# Mutating a minibinder against SdhE

The starting design is a 91-residue minibinder that rests its third and fourth helices against the FAD assembly factor SdhE, from Pseudomonadota. All structures and outcomes here come from comparing computer predictions, and none is measured.

Target sequence: METRKRKLKFRAWRRGFREMDLLMGSFADKHIAAFGESELDEFERLLIVPDWEVYAWLIGQTPIPDNQRGPVLDQLIAFRYAAQAG

Starting binder: SGDLVEEIKRVIEDEDMSAEELIDAATRLFRKFLRLKRRKGMGVKAKRRFLRIVRREFRKALNNGADEELLRANIKRFIRMILAKVEKVLQ

Modelled complex:
Amino acid sequence: METRKRKLKFRAWRRGFREMDLLMGSFADKHIAAFGESELDEFERLLIVPDWEVYAWLIGQTPIPDNQRGPVLDQLIAFRYAAQAG
Amino acid sequence: SGDLVEEIKRVIEDEDMSAEELIDAATRLFRKFLRLKRRKGMGVKAKRRFLRIVRREFRKALNNGADEELLRANIKRFIRMILAKVEKVLQ
Repeated sequence: METRKRKLKFRAWRRGFREMDLLMGSFADKHIAAFGESELDEFERLLIVPDWEVYAWLIGQTPIPDNQRGPVLDQLIAFRYAAQAG
Repeated sequence: SGDLVEEIKRVIEDEDMSAEELIDAATRLFRKFLRLKRRKGMGVKAKRRFLRIVRREFRKALNNGADEELLRANIKRFIRMILAKVEKVLQ
């Protein structure tokens, strides 16, 4: 569990694209400690999706596929809005 | 226009384009989509920034030695998204 969380945080920071590094990495830093197995499974799936596609969902350029919806993606959307508002 | 839809479909169906050629095609096709949106009085500023970011990401992956077949597939996913947007604007 803790090793998995550490590895996923490392992957979240290594997107190779500054805005996505900051978003995904900061999100993981803030939220991953509270994730259980199902949330870690969802987060890992999100890290596998191409960065342009996740970004397109977040800025409303493409609709979110039903099979990608979940509580972690909802938290990521809310995290992004809070970061922009702040 | 139906010419843009057919051009996009031809690129998606072409199995011989390199990742670099697909990046250039995706850029050209998205710019044509932006021109279509402008002709219909729609804003394009956020979409233009989106294109800049995606193009940079694709080129970085190419320059960093990403698996060519995976990169080609990823770029074609982006081009299919362009097709969907063009079809929606034209309906």

On the binder, V54, F58 and F78 gather around target W52, and N74 hydrogen-bonds to it. Binder F50 lies against target Y55, A56, I59 and Q61, while binder I53 touches target F17 and Y55. Salt bridges join binder R56 to target E19 and binder R77 to target E53. Each design is compared with the reference, meaning the best design so far, beginning with this one.

1. Is predicted binding increased, decreased or unchanged by F78L? It is sharply decreased. In the reference, F78 on binder helix 4 presses against target W52, and with leucine there the binder cannot be placed reliably. Leucine is still hydrophobic, so the size or flat face of the ring probably matters.

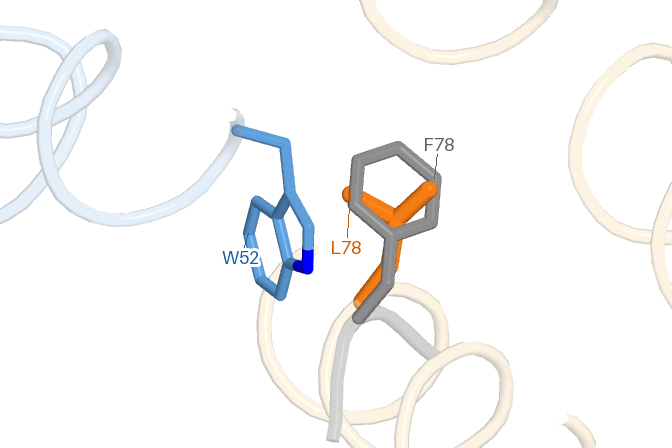
F78L beside target W52, with the old side chain in gray, the new one in orange and the target's residues in blue. In every panel, a dashed line is a polar contact in that particular model; some don't hold up in repeat predictions, and the text doesn't count them.

2. Does R77Y leave predicted binding unchanged? Yes, essentially, and the reference stays. The binder's arginine forms a salt bridge with target E53, whereas tyrosine hydrogen-bonds to E53 and lies against target P50, W52 and E53. Elsewhere, binder K47 stops packing against target Q61. The gains and losses appear to balance.

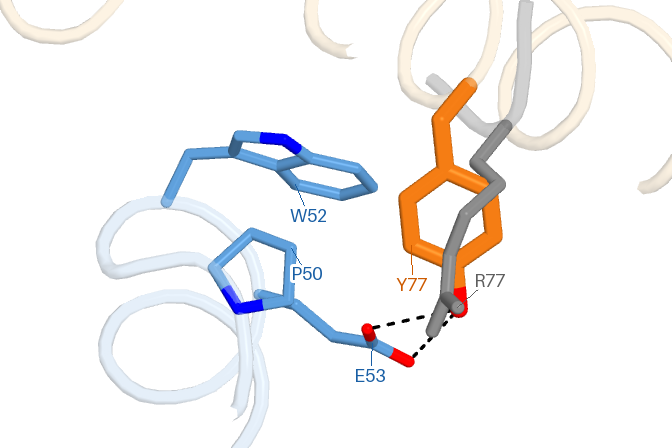
R77Y with target P50, W52 and E53.

3. Can I order F58R without expecting to lose binding? No, predicted binding drops steeply. F58 on binder helix 3 contacts target W52, and the arginine variant has no dependable docking position. A flexible, charged side chain is probably a poor substitute in this aromatic cluster.

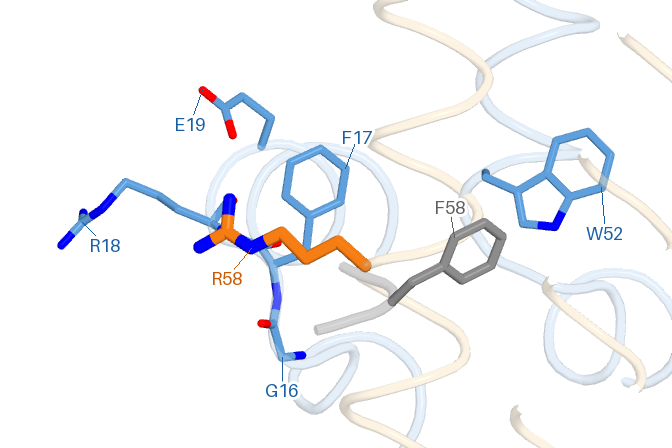
F58R laid onto the reference pose, with target G16, F17, R18, E19 and W52.

4. Is it true that with F78M the binder is predicted to bind less well than the reference? True, and by a wide margin. The ring that meets target W52 is gone, and the binder's placement becomes uncertain. Methionine does no more than leucine to replace it, which again suggests that hydrophobicity alone is not enough.

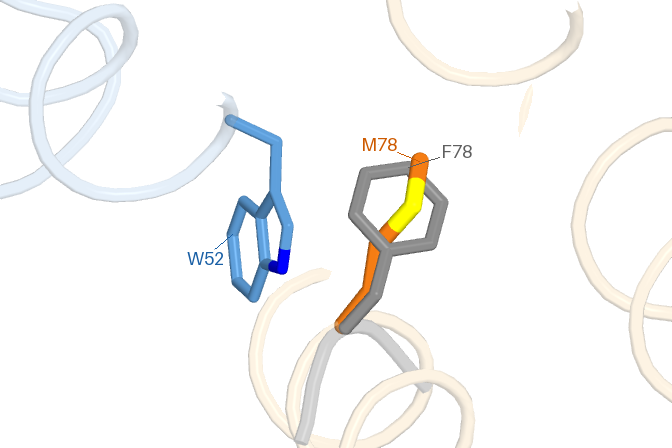
F78M next to target W52.

5. Does E57Y bring stronger predicted binding? No, it roughly matches the reference and is not kept. The binder's glutamate sits near target D51, another negative charge. Tyrosine removes that pairing and touches target F17 and W52, while binder K85 adds packing against target Q61. These changes look favorable, so the contacts do not explain the flat result.

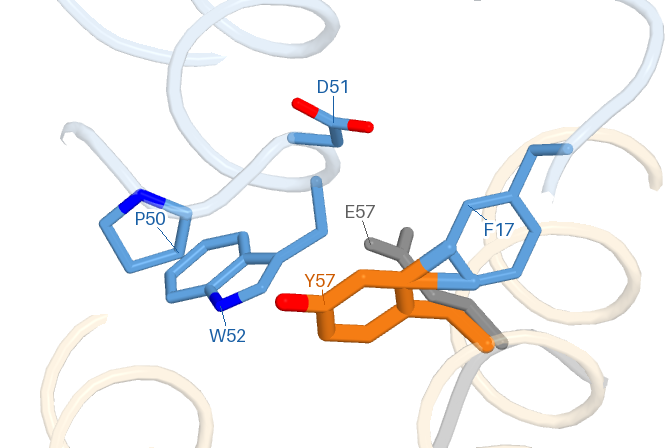
E57Y among target F17, P50, D51 and W52.

6. Does K85A raise computed binding, lower it or leave it alone? It leaves it about the same, and the reference stands. The binder's lysine hydrogen-bonds to the backbone of target Q61, which alanine only grazes. Binder F30, I53 and R77 pick up contacts with target Q61, E19 and W52, respectively. Either the hydrogen bond contributes little or these contacts make up for it.

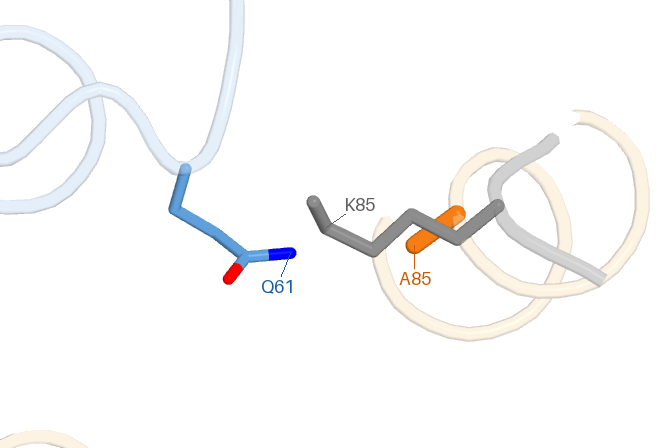
K85A beside target Q61.

7. Is modelled binding unchanged by I53Y? No, it goes down. Binder I53 nestles against target F17 and Y55, but with tyrosine no trustworthy arrangement of the complex emerges. Its shape or polar hydroxyl may suit this largely hydrophobic spot poorly.

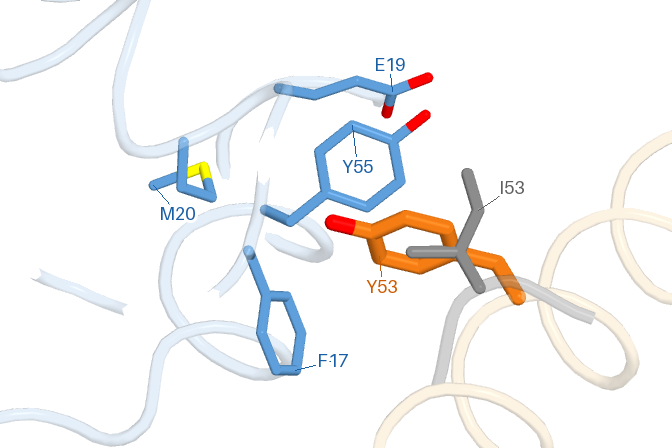
I53Y with target F17, E19, M20 and Y55.

8. Can I make N74L and expect to keep binding? No, predicted binding falls a long way. Binder N74 touches target P50 and hydrogen-bonds to target W52, while the leucine variant cannot be positioned with confidence. Leucine is similar in size but has no polar group, so the lost hydrogen bond is a plausible cause.

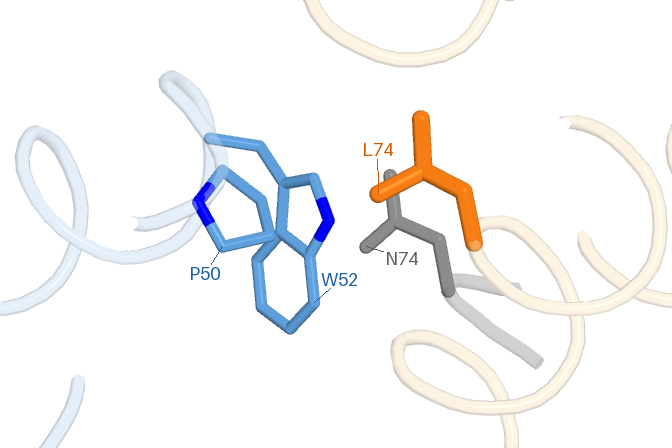
N74L near target P50 and W52.

9. Is it true that I53W leaves predicted binding weaker than that of the reference? False, it is predicted to bind better, and this design becomes the reference. Where isoleucine touches target F17 and Y55, tryptophan reaches target F17, M20, D51 and W52 and hydrogen-bonds to the backbone of target R15. The binder shifts, bringing its F50 and R77 against target W52 and letting its R56 bond to the backbone of target G16. Binder K47 lets go of target Q61, and binder F50 leaves target A56. Given the tyrosine result, the gain probably reflects tryptophan's particular shape and reach more than aromatic character alone.

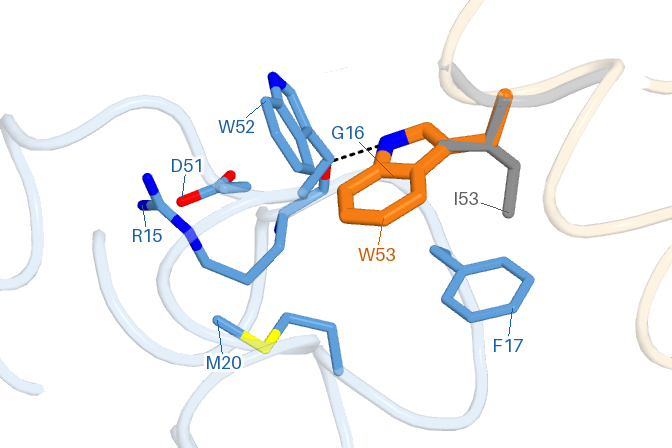
I53W with the old binder laid onto the new pose, showing target R15, G16, F17, M20, D51 and W52.

10. Does R49N strengthen modelled binding over the new reference? No, it weakens it greatly. In the shifted pose, R49 on binder helix 3 forms a salt bridge with target E19. The shorter, neutral asparagine merely brushes target F17, suggesting that this pose leans on the charge pair.

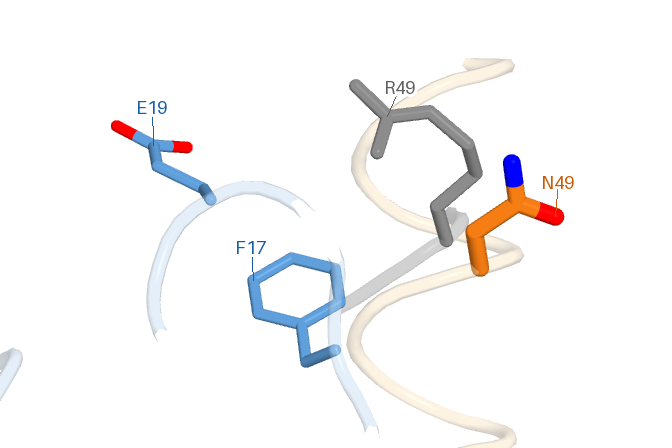
R49N with target F17 and E19.

11. With binder W53 in place, does F78L move predicted binding up, down or not at all? It moves it far down. Trading away the ring that rests on target W52 again leaves the binder without a reliable placement. The need for phenylalanine seems to survive the shift in pose.

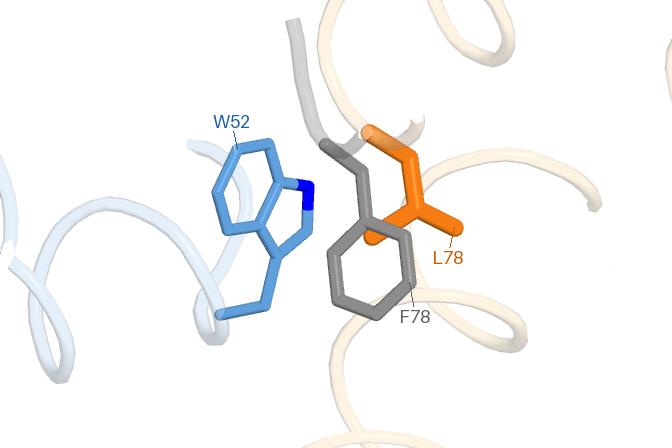
F78L laid onto the reference pose, beside target W52.

12. Does R77L leave computed binding where it is? No, it drops heavily. Binder R77 lies against target W52 and E53 and forms a salt bridge with the latter. With leucine the binder docks differently, and this position meets target E19, M20 and Y55 instead. Tyrosine, tolerated in the starting design, keeps a hydrogen bond to target E53, so a polar link there may help orient the binder.

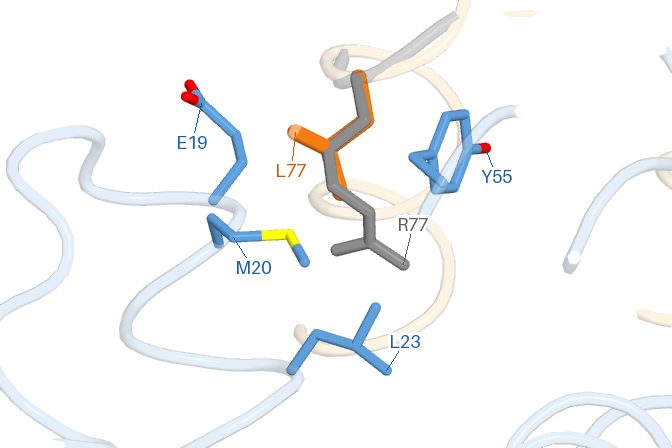
R77L with the old binder laid onto the new pose, showing target E19, M20, L23 and Y55.

13. Can I order E57Y on this reference without expecting a loss? Yes, predicted binding improves greatly, and I53W+E57Y becomes the reference. Binder E57 has no stable target contact here, whereas tyrosine settles against target F17, D51 and W52. The pose shifts again: binder K47 regains its hydrogen bond to target Q61, and binder F50 moves off target W52 and onto A56 and I59. Binder R49 gives up its salt bridge with target E19, and binder W53 leaves target D51. The same mutation is neutral in design 5, so its benefit depends on the binder's tryptophan, perhaps through the way that residue seats helix 3.

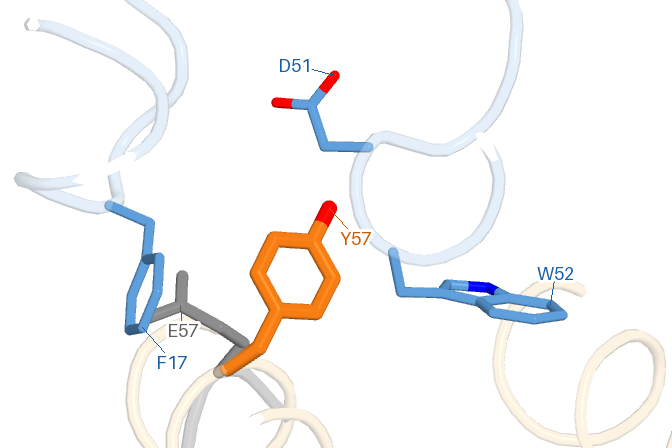
E57Y with the old binder laid onto the new pose, showing target F17, D51 and W52.

14. Is it true that Y57N costs the binder some predicted affinity? False, it is predicted to bind about as well, though the reference keeps tyrosine. Asparagine loses the ring's contact with target W52 but still touches target F17 and hydrogen-bonds to target D51. Binder W53 gains contact with target D51 and binder V54 with target W52, while the hydrogen bond from binder N74 to target W52 gives way to a backbone one. An uncharged side chain that reaches target F17 and D51 may be enough.

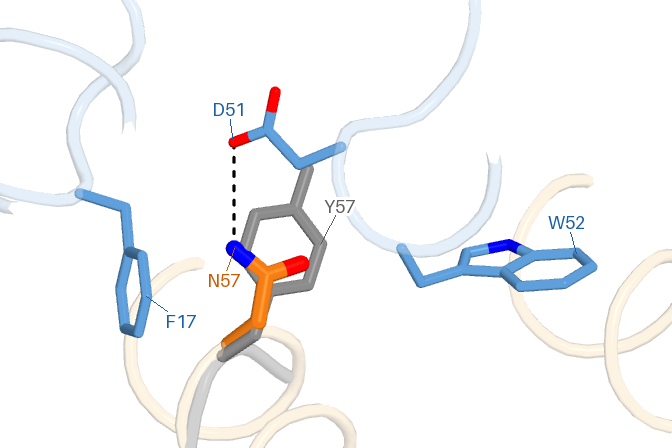
Y57N with target F17, D51 and W52.

15. Does K47H deliver stronger computed binding? No, it comes out level with the reference, so lysine stays. The binder's hydrogen bond to target Q61 is replaced by histidine resting against the same residue. Either kind of contact appears to serve.

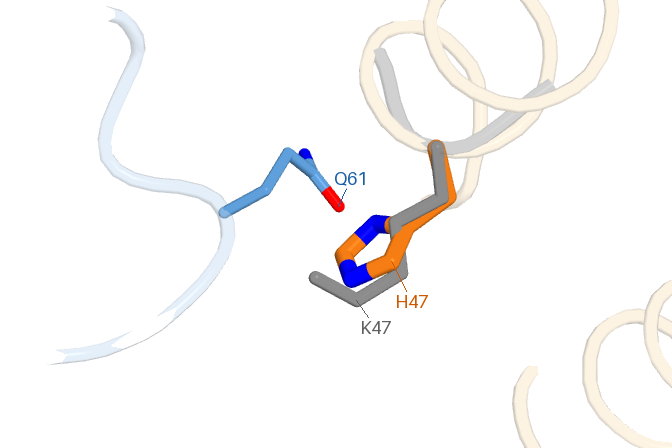
K47H beside target Q61.

16. Is predicted binding higher, lower or the same with I79F? It is lower. Neither side chain at this position on binder helix 4 makes lasting contact with the target, but nearby binder R77 loses its packing against target W52. The bulkier ring may disturb how the helix sits, although the contacts do not establish that.

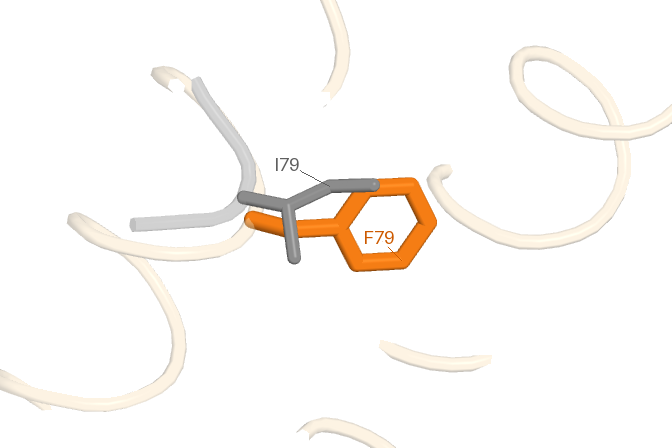
I79F, with no target residue close enough to be drawn.

17. Does modelled binding hold steady with N74W? No, it falls sharply. The binder's asparagine hydrogen-bonds to target W52, while tryptophan only leans on target P50. Both leucine and tryptophan do badly here, pointing to a need for a small polar side chain that can make this bond.

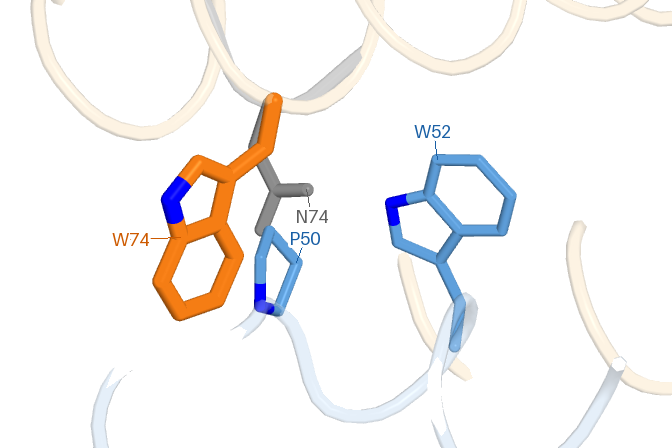
N74W with target P50 and W52.

18. Can I order W53N and expect binding to hold? No, a large drop is predicted. In the current reference, binder W53 spans target F17, M20, W52 and Y55 and hydrogen-bonds to target E19. Asparagine reaches only target Y55, through packing and a hydrogen bond. Binder R56 and K60 also lose target F17, and binder Y57 trades target W52 for G16, although binder V54 gains W52. A small amide apparently cannot replace the broad surface of tryptophan.

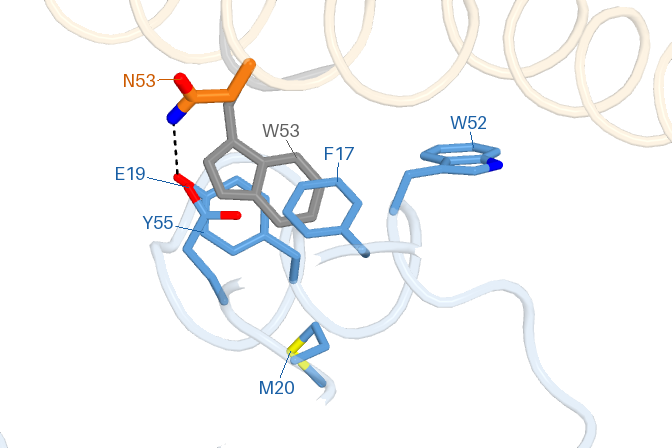
W53N among target F17, E19, M20, W52 and Y55.

The best design overall is design 13, which carries I53W+E57Y and is predicted to bind far better than the start, with a confidently modelled interface.

Final binder: SGDLVEEIKRVIEDEDMSAEELIDAATRLFRKFLRLKRRKGMGVKAKRRFLRWVRRYFRKALNNGADEELLRANIKRFIRMILAKVEKVLQ

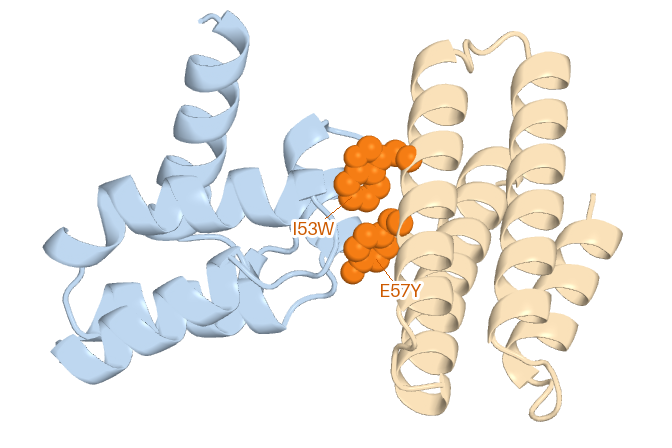
The whole final complex, with the target in pale blue, the binder in pale orange and the side chains changed by I53W+E57Y as orange spheres.

The predictions favor a binder that surrounds target W52 and covers the neighboring surface at target F17 and M20. On the binder, that means phenylalanines at 58 and 78, a hydrogen-bonding asparagine at 74 and tryptophan at 53. With that tryptophan present, binder position 57 does best with an uncharged residue that reaches target F17 and D51, either tyrosine or asparagine. Binder position 77 seems to need a polar link to target E53, supplied by arginine or, in the starting design, tyrosine. Binder F50 and R56 add hydrophobic packing and a salt bridge, though neither is varied here, and positions 47 and 85 tolerate the substitutions tried.

The predictions argue against giving the binder leucine or methionine at 78, arginine at 58, hydrophobic replacements at 74, leucine at 77, tyrosine or asparagine at 53, and phenylalanine at 79. They also favor keeping binder R49 in a pose where it pairs with target E19. Because one mutation can reseat the binder, a substitution that looks neutral is worth testing again once its neighbors change.